The target, a filamentous hemagglutinin outer membrane protein from Pseudomonadota (possibly just one domain of it): MPSNAILNSGSDSQASANSGNVSDLENAANEPFKDGQAITNAGRAATKHPEYFGFDSTQDMRQTYRSGAQLNELASQAVQDILQNGTQTKGAGGRYPNGWITYTLPDGRAASWTTSGEFIGFRGLQK

The starting binder, a nanobody: EVQVVESGGGLVQPGGSLRLSCAASGFTFNSPYQPFGWYRQAPGNQHERVAIIPFKRVQFYPDSVKGRFTISRDNAKNTGYLQMNSLKSEDTAVYYCAAHRPGRGLSKYWGQGTQVTVSS

A model of the two together, with the target as the first chain:
């Protein structure tokens, strides 16, 4: 979104609602999970939440998406949609005493990052 | 309260085409995050997933139908579709659509099915 910065007419250089953090969060989710592995952080996390994607089990999901690249594409689209359409909340505690940022879709599906931008995983719809 | 009704099945010759419809009520497909899929079951055989939109726009097809079947949905009509081309006798089955609700366990909302028969 372009900023509405008409210099002579009012509110000057207010930061837009669009921060650079969203693209950094997307990139972090799409980084390889470990050195030499094709699967990304988000691709691996998606296998832990087969119901998010209409699968009965992790096994069912892996039989359907047989490569890391396929899982990564599915997970990347989910992260992108969560970041674009989710509501941001922040918290702290447990394993993340320095805090986390969570984006939650209207149906409760969510993804979280640490405050330093590391991808944590998908959240929200616990069984 | 969530219900789906399949339609569009019928008798067709090998090589023909059919378009199945899945009319939903009690929820809307304009929630782009709900998974939506098509399944089939032939007599004496196991249940098979033939297409799925697991999240918004991502689509999956097993090798048995890839390149021949296309899943879609029309949010304005609250209806999902399965376009089936180059039909073969082994595609003969009852076809079901299913809506999945993440976070309500593994709940699926199945219709009654629509029969597709591919025969000379």
């Amino acid at each position: 979104m372009p900023s509405n910065a008409i210099l002579n007419s009012g509110s000057d250089s207010q930061a837009s609602a669009n921060s650079g953090n969203v693209s950094d969060l997307e990139n972090a989710a799409n980084e390889p999970f470990k050195d030499g592995q094709a699967i990304t952080n988000a691709g691996r996390a998606a296998t832990k939440h087969p119901e998010y994607f209409g699968f009965d089990s992790t096994q069912d999901m892996r039989q359907t998406y047989r490569s890391g690249a396929q899982l990564n594409e599915l997970a990347s689209q989910a992260v992108q949609d969560i970041l674009q359409n989710g509501t941001q909340t922040k918290g702290a505690g447990g394993r993340y005493p320095n805090g986390w940022i969570t984006y939650t879709l209207p149906d409760g599906r969510a993804a979280s990052w640490t405050t330093s931008g590391e991808f944590i995983g998908f959240r929200g719809l616990q069984k | 309260e969530v219900q789906v009704v399949e339609s569009g099945g019928g008798l067709v010759q090998p090589g023909g085409s059919l378009r199945l419809s899945c009319a939903a009520s009690g929820f809307t497909f304009n929630s782009p995050y709900q998974p939506f899929g098509w399944y089939r079951q032939a007599p004496g055989n196991q249940h098979e997933r033939v297409a799925i939109i697991p999240f918004k726009r991502v689509q999956f097809y097993p090798d048995s139908v890839k390149g021949r079947f296309t899943i879609s949905r029309d949010n304005a009509k609250n209806t999902g579709y399965l376009q089936m081309n180059s039909l073969k006798s082994e595609d003969t089955a009852v076809y079901y659509c299913a809506a999945h609700r993440p976070g309500r366990g593994l709940s699926k909302y199945w219709g009654q099915g629509t029969q597709v028969t591919v025969s000379s």

The site is largely helical. The binder's CDR2 loop lies against target F53, Y65, L74 and their neighbours, CDR1 reaches target D81 and R109, and CDR3 meets target E51, G54 and D56. Numbering runs sequentially along each chain and follows no antibody scheme. Every structure and binding outcome here is a computational prediction, not a measurement.

## Mutant 1

Plainly put, do F55->R and F60->Q help or harm binding? They are predicted to harm it, so the start remains the working design.

Binder F55 sits among target F53, A78, D81 and R109, while binder F60 rests on target T64 and Y65. The mutant cannot be placed reliably. Trading two aromatic rings for polar side chains probably costs packing.

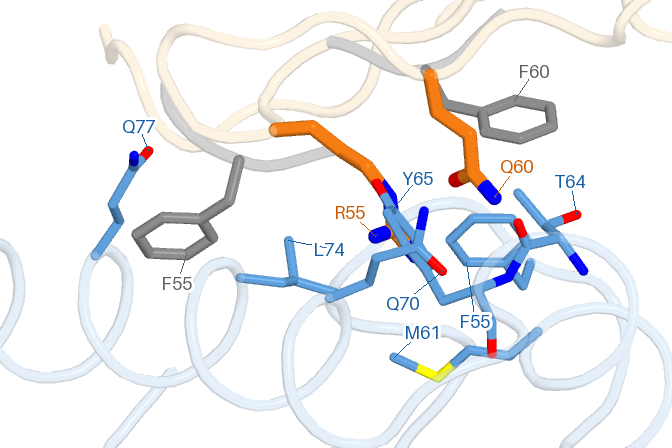
F55->R and F60->Q, laid onto the earlier pose near target T64, Y65 and L74, with old side chains gray, new ones orange and target residues blue. Only one of the repeated predictions is pictured each time, with dashes for its possible hydrogen bonds; the text follows the consensus of the predictions, so the two can differ.

## Mutant 2

Should we expect Y33->W with P54->I to boost binding? No, expect a decline.

Binder Y33 lies against target D81 and L105, its backbone hydrogen bonding to target R109, and binder P54 nestles against target F53 and L74. No dependable pose emerges. Both replacements are bulkier, so crowding is possible at either position.

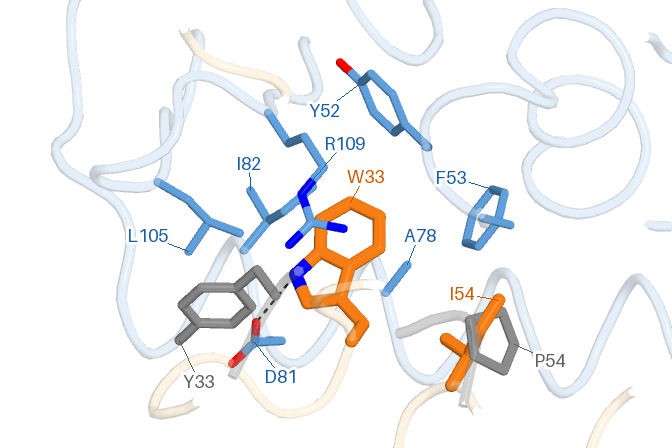
Y33->W and P54->I beside target F53, D81, L105 and R109.

## Mutant 3

P35->V with G105->H: keep or toss? Either would do, since predicted binding is about the same. The working design stays.

Binder P35 touches target F53 and G54, and valine retains only F53. Binder position 105 goes from grazing target E51 to grazing L125, while binder R57 gains a hydrogen bond to target Q80. These small shifts may offset one another.

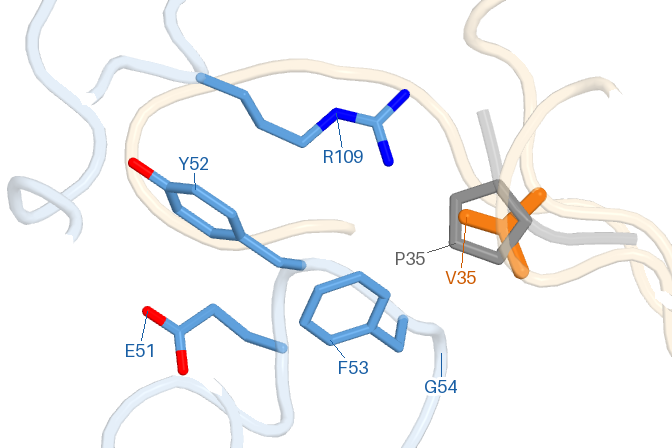
P35->V beside target F53 and G54.

## Mutant 4

Do P54->Y and P102->V give better affinity than the working design has? No, predicted affinity is poorer.

Binder P54 meets target F53 and L74, and binder P102 leans on target R109. The mutant's placement is uncertain. Tyrosine may be too large for a spot filled by proline, though the two effects cannot be separated.

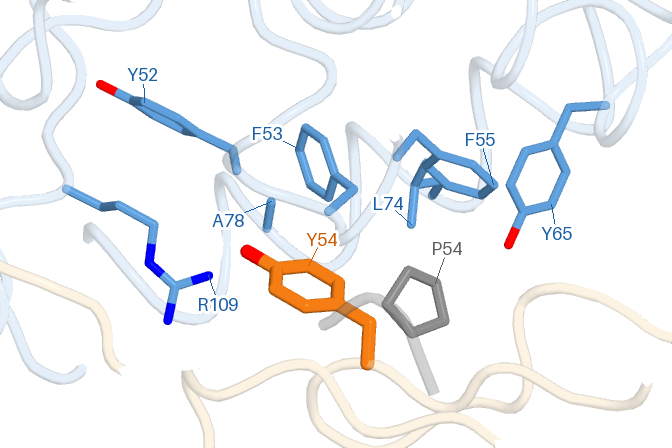
P54->Y, laid onto the earlier pose near target F53 and L74.

## Mutant 5

How do P54->I and P102->I affect recognition of the target? Modelled recognition suffers.

The same proline contacts with target F53, L74 and R109 are at stake, and no trustworthy pose shows what replaces them. Isoleucine keeps both positions nonpolar, which suggests that shape or backbone restraint matters for at least one.

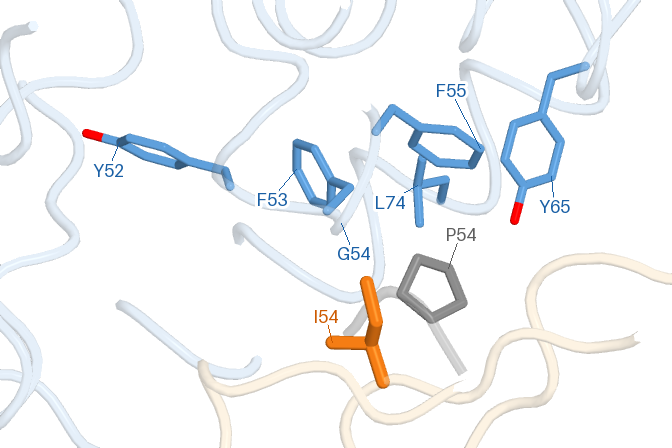
P54->I, laid onto the earlier pose near target F53, Y65 and L74.

## Mutant 6

Do Y33->H and P54->L help or harm? They harm predicted binding.

Histidine offers target D81 and L105 a smaller, more polar ring than tyrosine does. Leucine needs more room than proline beside target F53 and L74. Either could hurt, but the mutant's contacts are too uncertain to say.

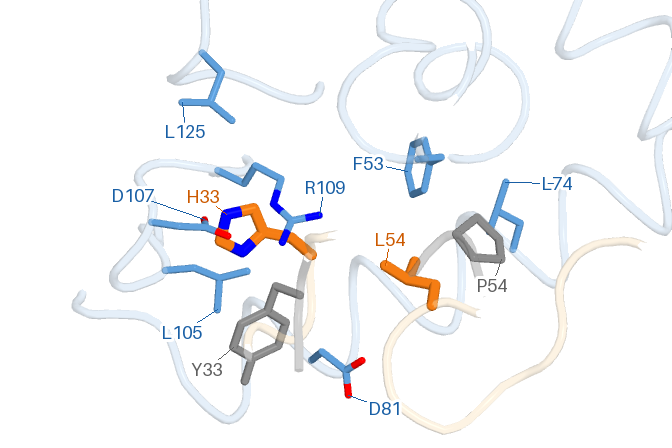
Y33->H and P54->L, laid onto the earlier pose near target F53, L74, D81 and L105.

## Mutant 7

Is a boost likely from P35->G with F60->W? No, a decline is expected.

Binder P35 covers target F53 and G54, and binder F60 covers target T64 and Y65. The mutant has no convincing pose. Glycine removes a packing surface and may loosen CDR1, but tryptophan's share in the result is unknown.

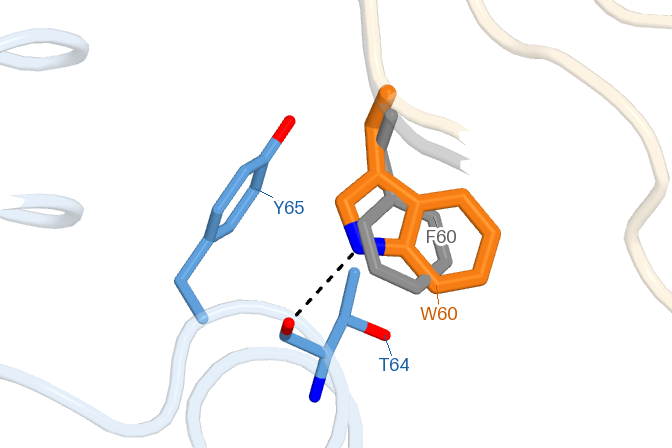
F60->W beside target T64 and Y65.

## Mutant 8

R57->T with P102->V: keep or toss? Keep, because predicted binding improves. Both mutations enter the working design.

Binder R57 only brushes target Q77, whereas the shorter threonine hydrogen bonds to it. Binder V102 preserves proline's contact with target R109 and adds nonpolar contact with L125. Either gain could contribute. P102->V also appears in mutant 4, so suspicion there shifts toward P54->Y.

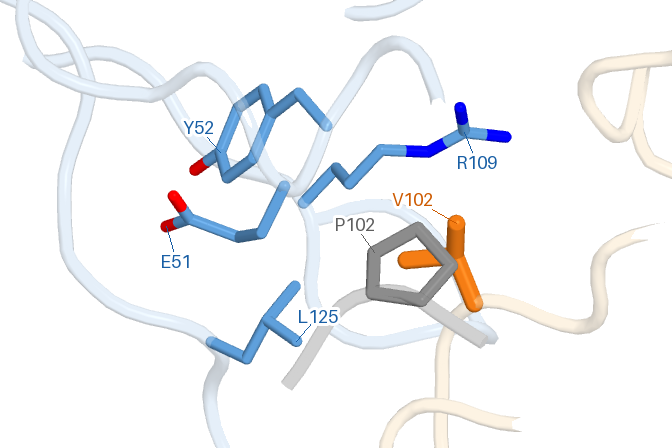
P102->V beside target R109 and L125.

## Mutant 9

Do Q34->R and V58->F raise affinity above the new working design's? No, computed affinity falls.

Binder Q34 skims target D107 and R109, and binder V58 fits against target L74 and Q77. The mutant cannot be positioned with confidence. Arginine might be repelled by target R109, or the rigid phenyl ring might crowd the helix.

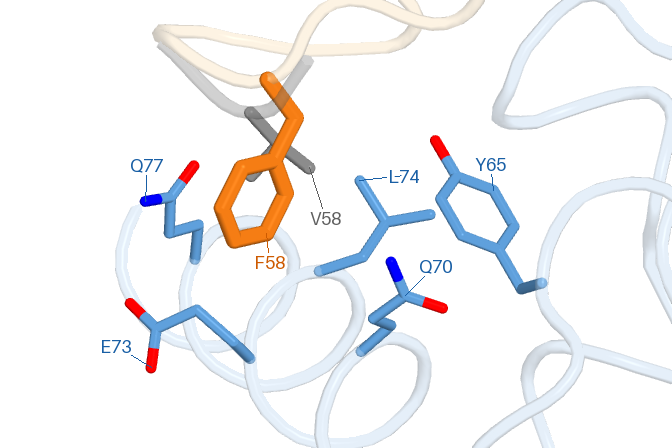
V58->F beside target L74 and Q77.

## Mutant 10

What happens to recognition with P54->E and T57->L? It is predicted to suffer badly.

With no reliable pose, we can only reason from the old contacts. Glutamate would bring a charge to hydrophobic target F53 and L74, and leucine lacks the hydroxyl that threonine can offer target Q77.

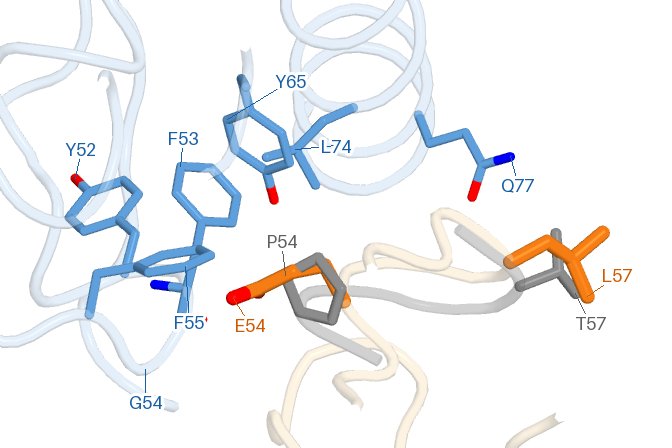
P54->E and T57->L, laid onto the earlier pose near target F53, L74 and Q77.

## Mutant 11

In plain terms, do V58->L and F60->W help or harm? They help predicted binding greatly, and both join the working design.

Where valine meets target L74 and Q77, binder L58 spans Y65, E73 and L74, and its backbone hydrogen bonds to Q77. Binder W60 keeps the aromatic packing against target T64 and Y65 and adds a hydrogen bond to the T64 backbone, for which phenylalanine's ring has no donor.

Mutant 7 also carries F60->W, so a poor result for a pair need not rule out both members.

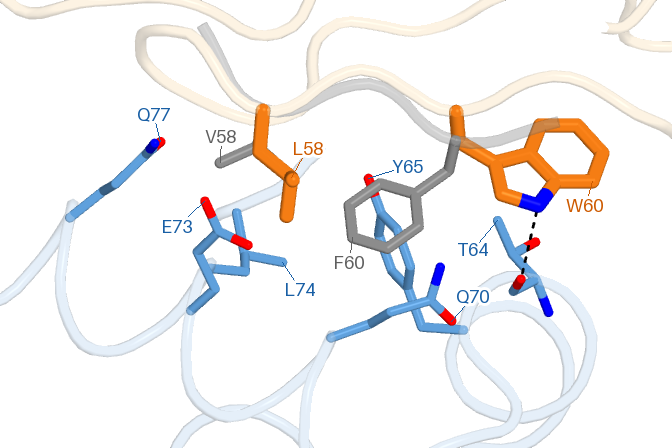
V58->L and F60->W beside target T64, Y65, E73, L74 and Q77.

## Mutant 12

Should we expect a boost from N30->S with L58->N? Yes, one is predicted, and the working design takes both.

Binder position 30 has no lasting target contact before or after. Binder N58 keeps only target L74, giving up Y65, E73 and the bond to Q77. Elsewhere, binder V102 gains target D107 and binder P54 loses target Y65. These contacts do not readily explain the improvement.

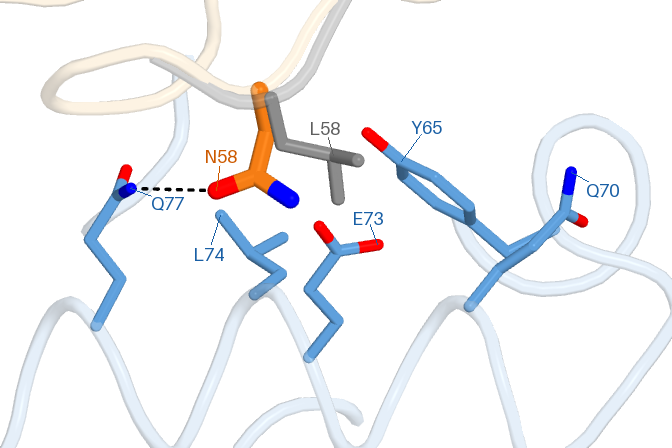
L58->N beside target Y65, E73, L74 and Q77.

## Mutant 13

Y33->E with W60->Q: keep or toss? Toss, because modelled binding worsens sharply.

Binder Y33 rests on target D81, where glutamate could set two negative charges side by side. Glutamine lacks the broad ring that binder W60 lays over target T64 and Y65. Both explanations are tentative, as no credible pose emerges.

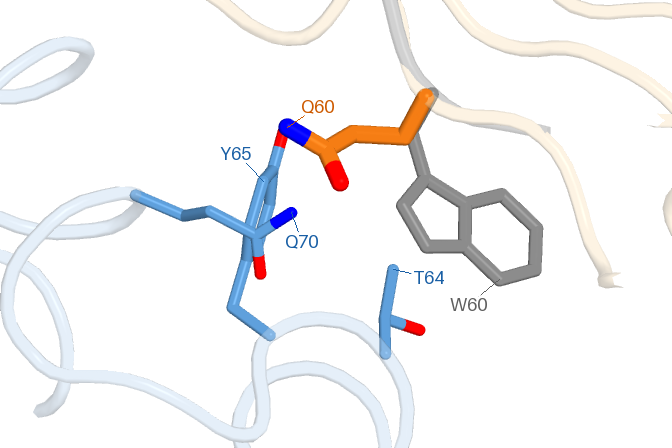
W60->Q, laid onto the earlier pose near target T64 and Y65.

## Mutant 14

Do Q34->K and T57->H improve on the working design's affinity? No, predicted affinity is far poorer.

In the working design, binder Q34 hydrogen bonds to target D107, and binder T57 bonds to target Q77 through both backbone and side chain. Lysine and histidine make only glancing contact with those partners.

Binder L106 also loses target G54, while binder I52, P54 and G103 gain contacts with target G54, Y65 and D107, respectively. The lost hydrogen bonds appear to outweigh these gains.

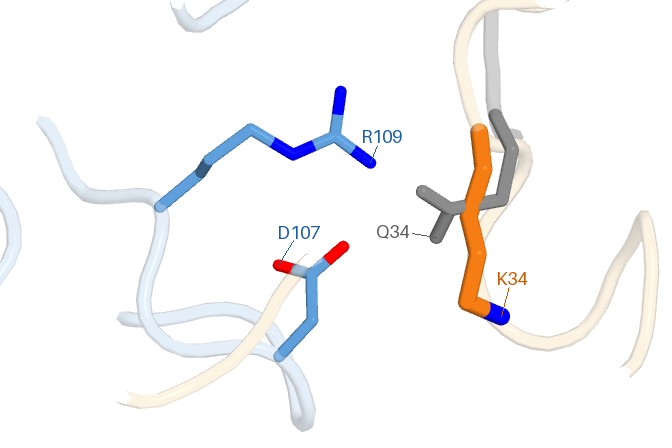
Q34->K beside target D107 and R109.

## Mutant 15

How well does the binder recognise the target after Y33->F and W60->R? Far less well, by prediction, so the working design stands.

Binder F33 touches target Q77 and D81 but loses the backbone hydrogen bond to target R109. Binder R60 keeps both the bond and the packing at target T64, yet lets go of Y65.

Binder P32 and F55 also lose target L105 and R109, respectively, and binder T57 loses its backbone bond to target Q77. Such scattered losses suggest that the whole interface shifts.

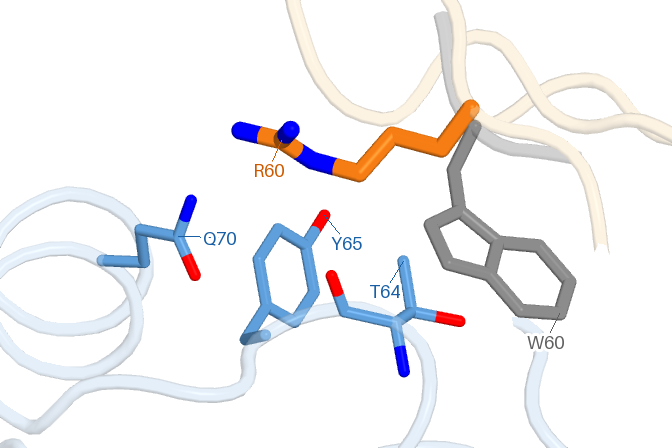
W60->R near target T64 and Y65, with the old binder laid onto the new pose.

## What the predictions favor

The best design is mutant 12: EVQVVESGGGLVQPGGSLRLSCAASGFTFSSPYQPFGWYRQAPGNQHERVAIIPFKTNQWYPDSVKGRFTISRDNAKNTGYLQMNSLKSEDTAVYYCAAHRVGRGLSKYWGQGTQVTVSS

It differs from the start by N30->S, R57->T, V58->N, F60->W and P102->V. Its interface is confidently modelled, and its predicted binding is far better.

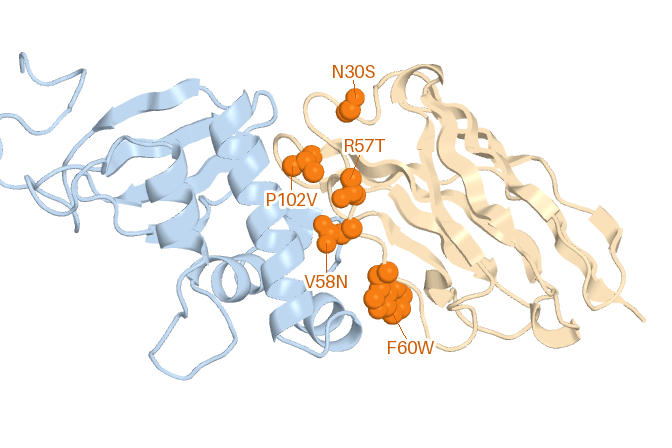
The whole final complex, with the target pale blue, the binder pale orange and the side chains that differ from the start as orange spheres.

Because the mutations come in pairs, preferences at single positions are inferences. The predictions favor aromatic side chains at three binder positions: Y33 against target D81, F55 among target F53, A78 and R109, and W60 over target T64 and Y65. They also favor a compact binder P54 against target F53 and L74, and a small hydrophobic binder V102 reaching target L125.

Around this packing, they favor neutral hydrogen bonders, with binder T57 meeting target Q77 and binder Q34 meeting target D107. Binder position 58 accepts leucine or the similarly shaped asparagine. Salt bridges from binder R49 and K108 to target D60 and D56 are present in both the starting and final designs, though untested by mutation.

The changes to avoid, as far as these predictions go, are swapping the binder's interface aromatics for charged or polar side chains, replacing its P54, putting a positive charge at its position 34, and giving up its hydrogen bonds to target Q77 from T57.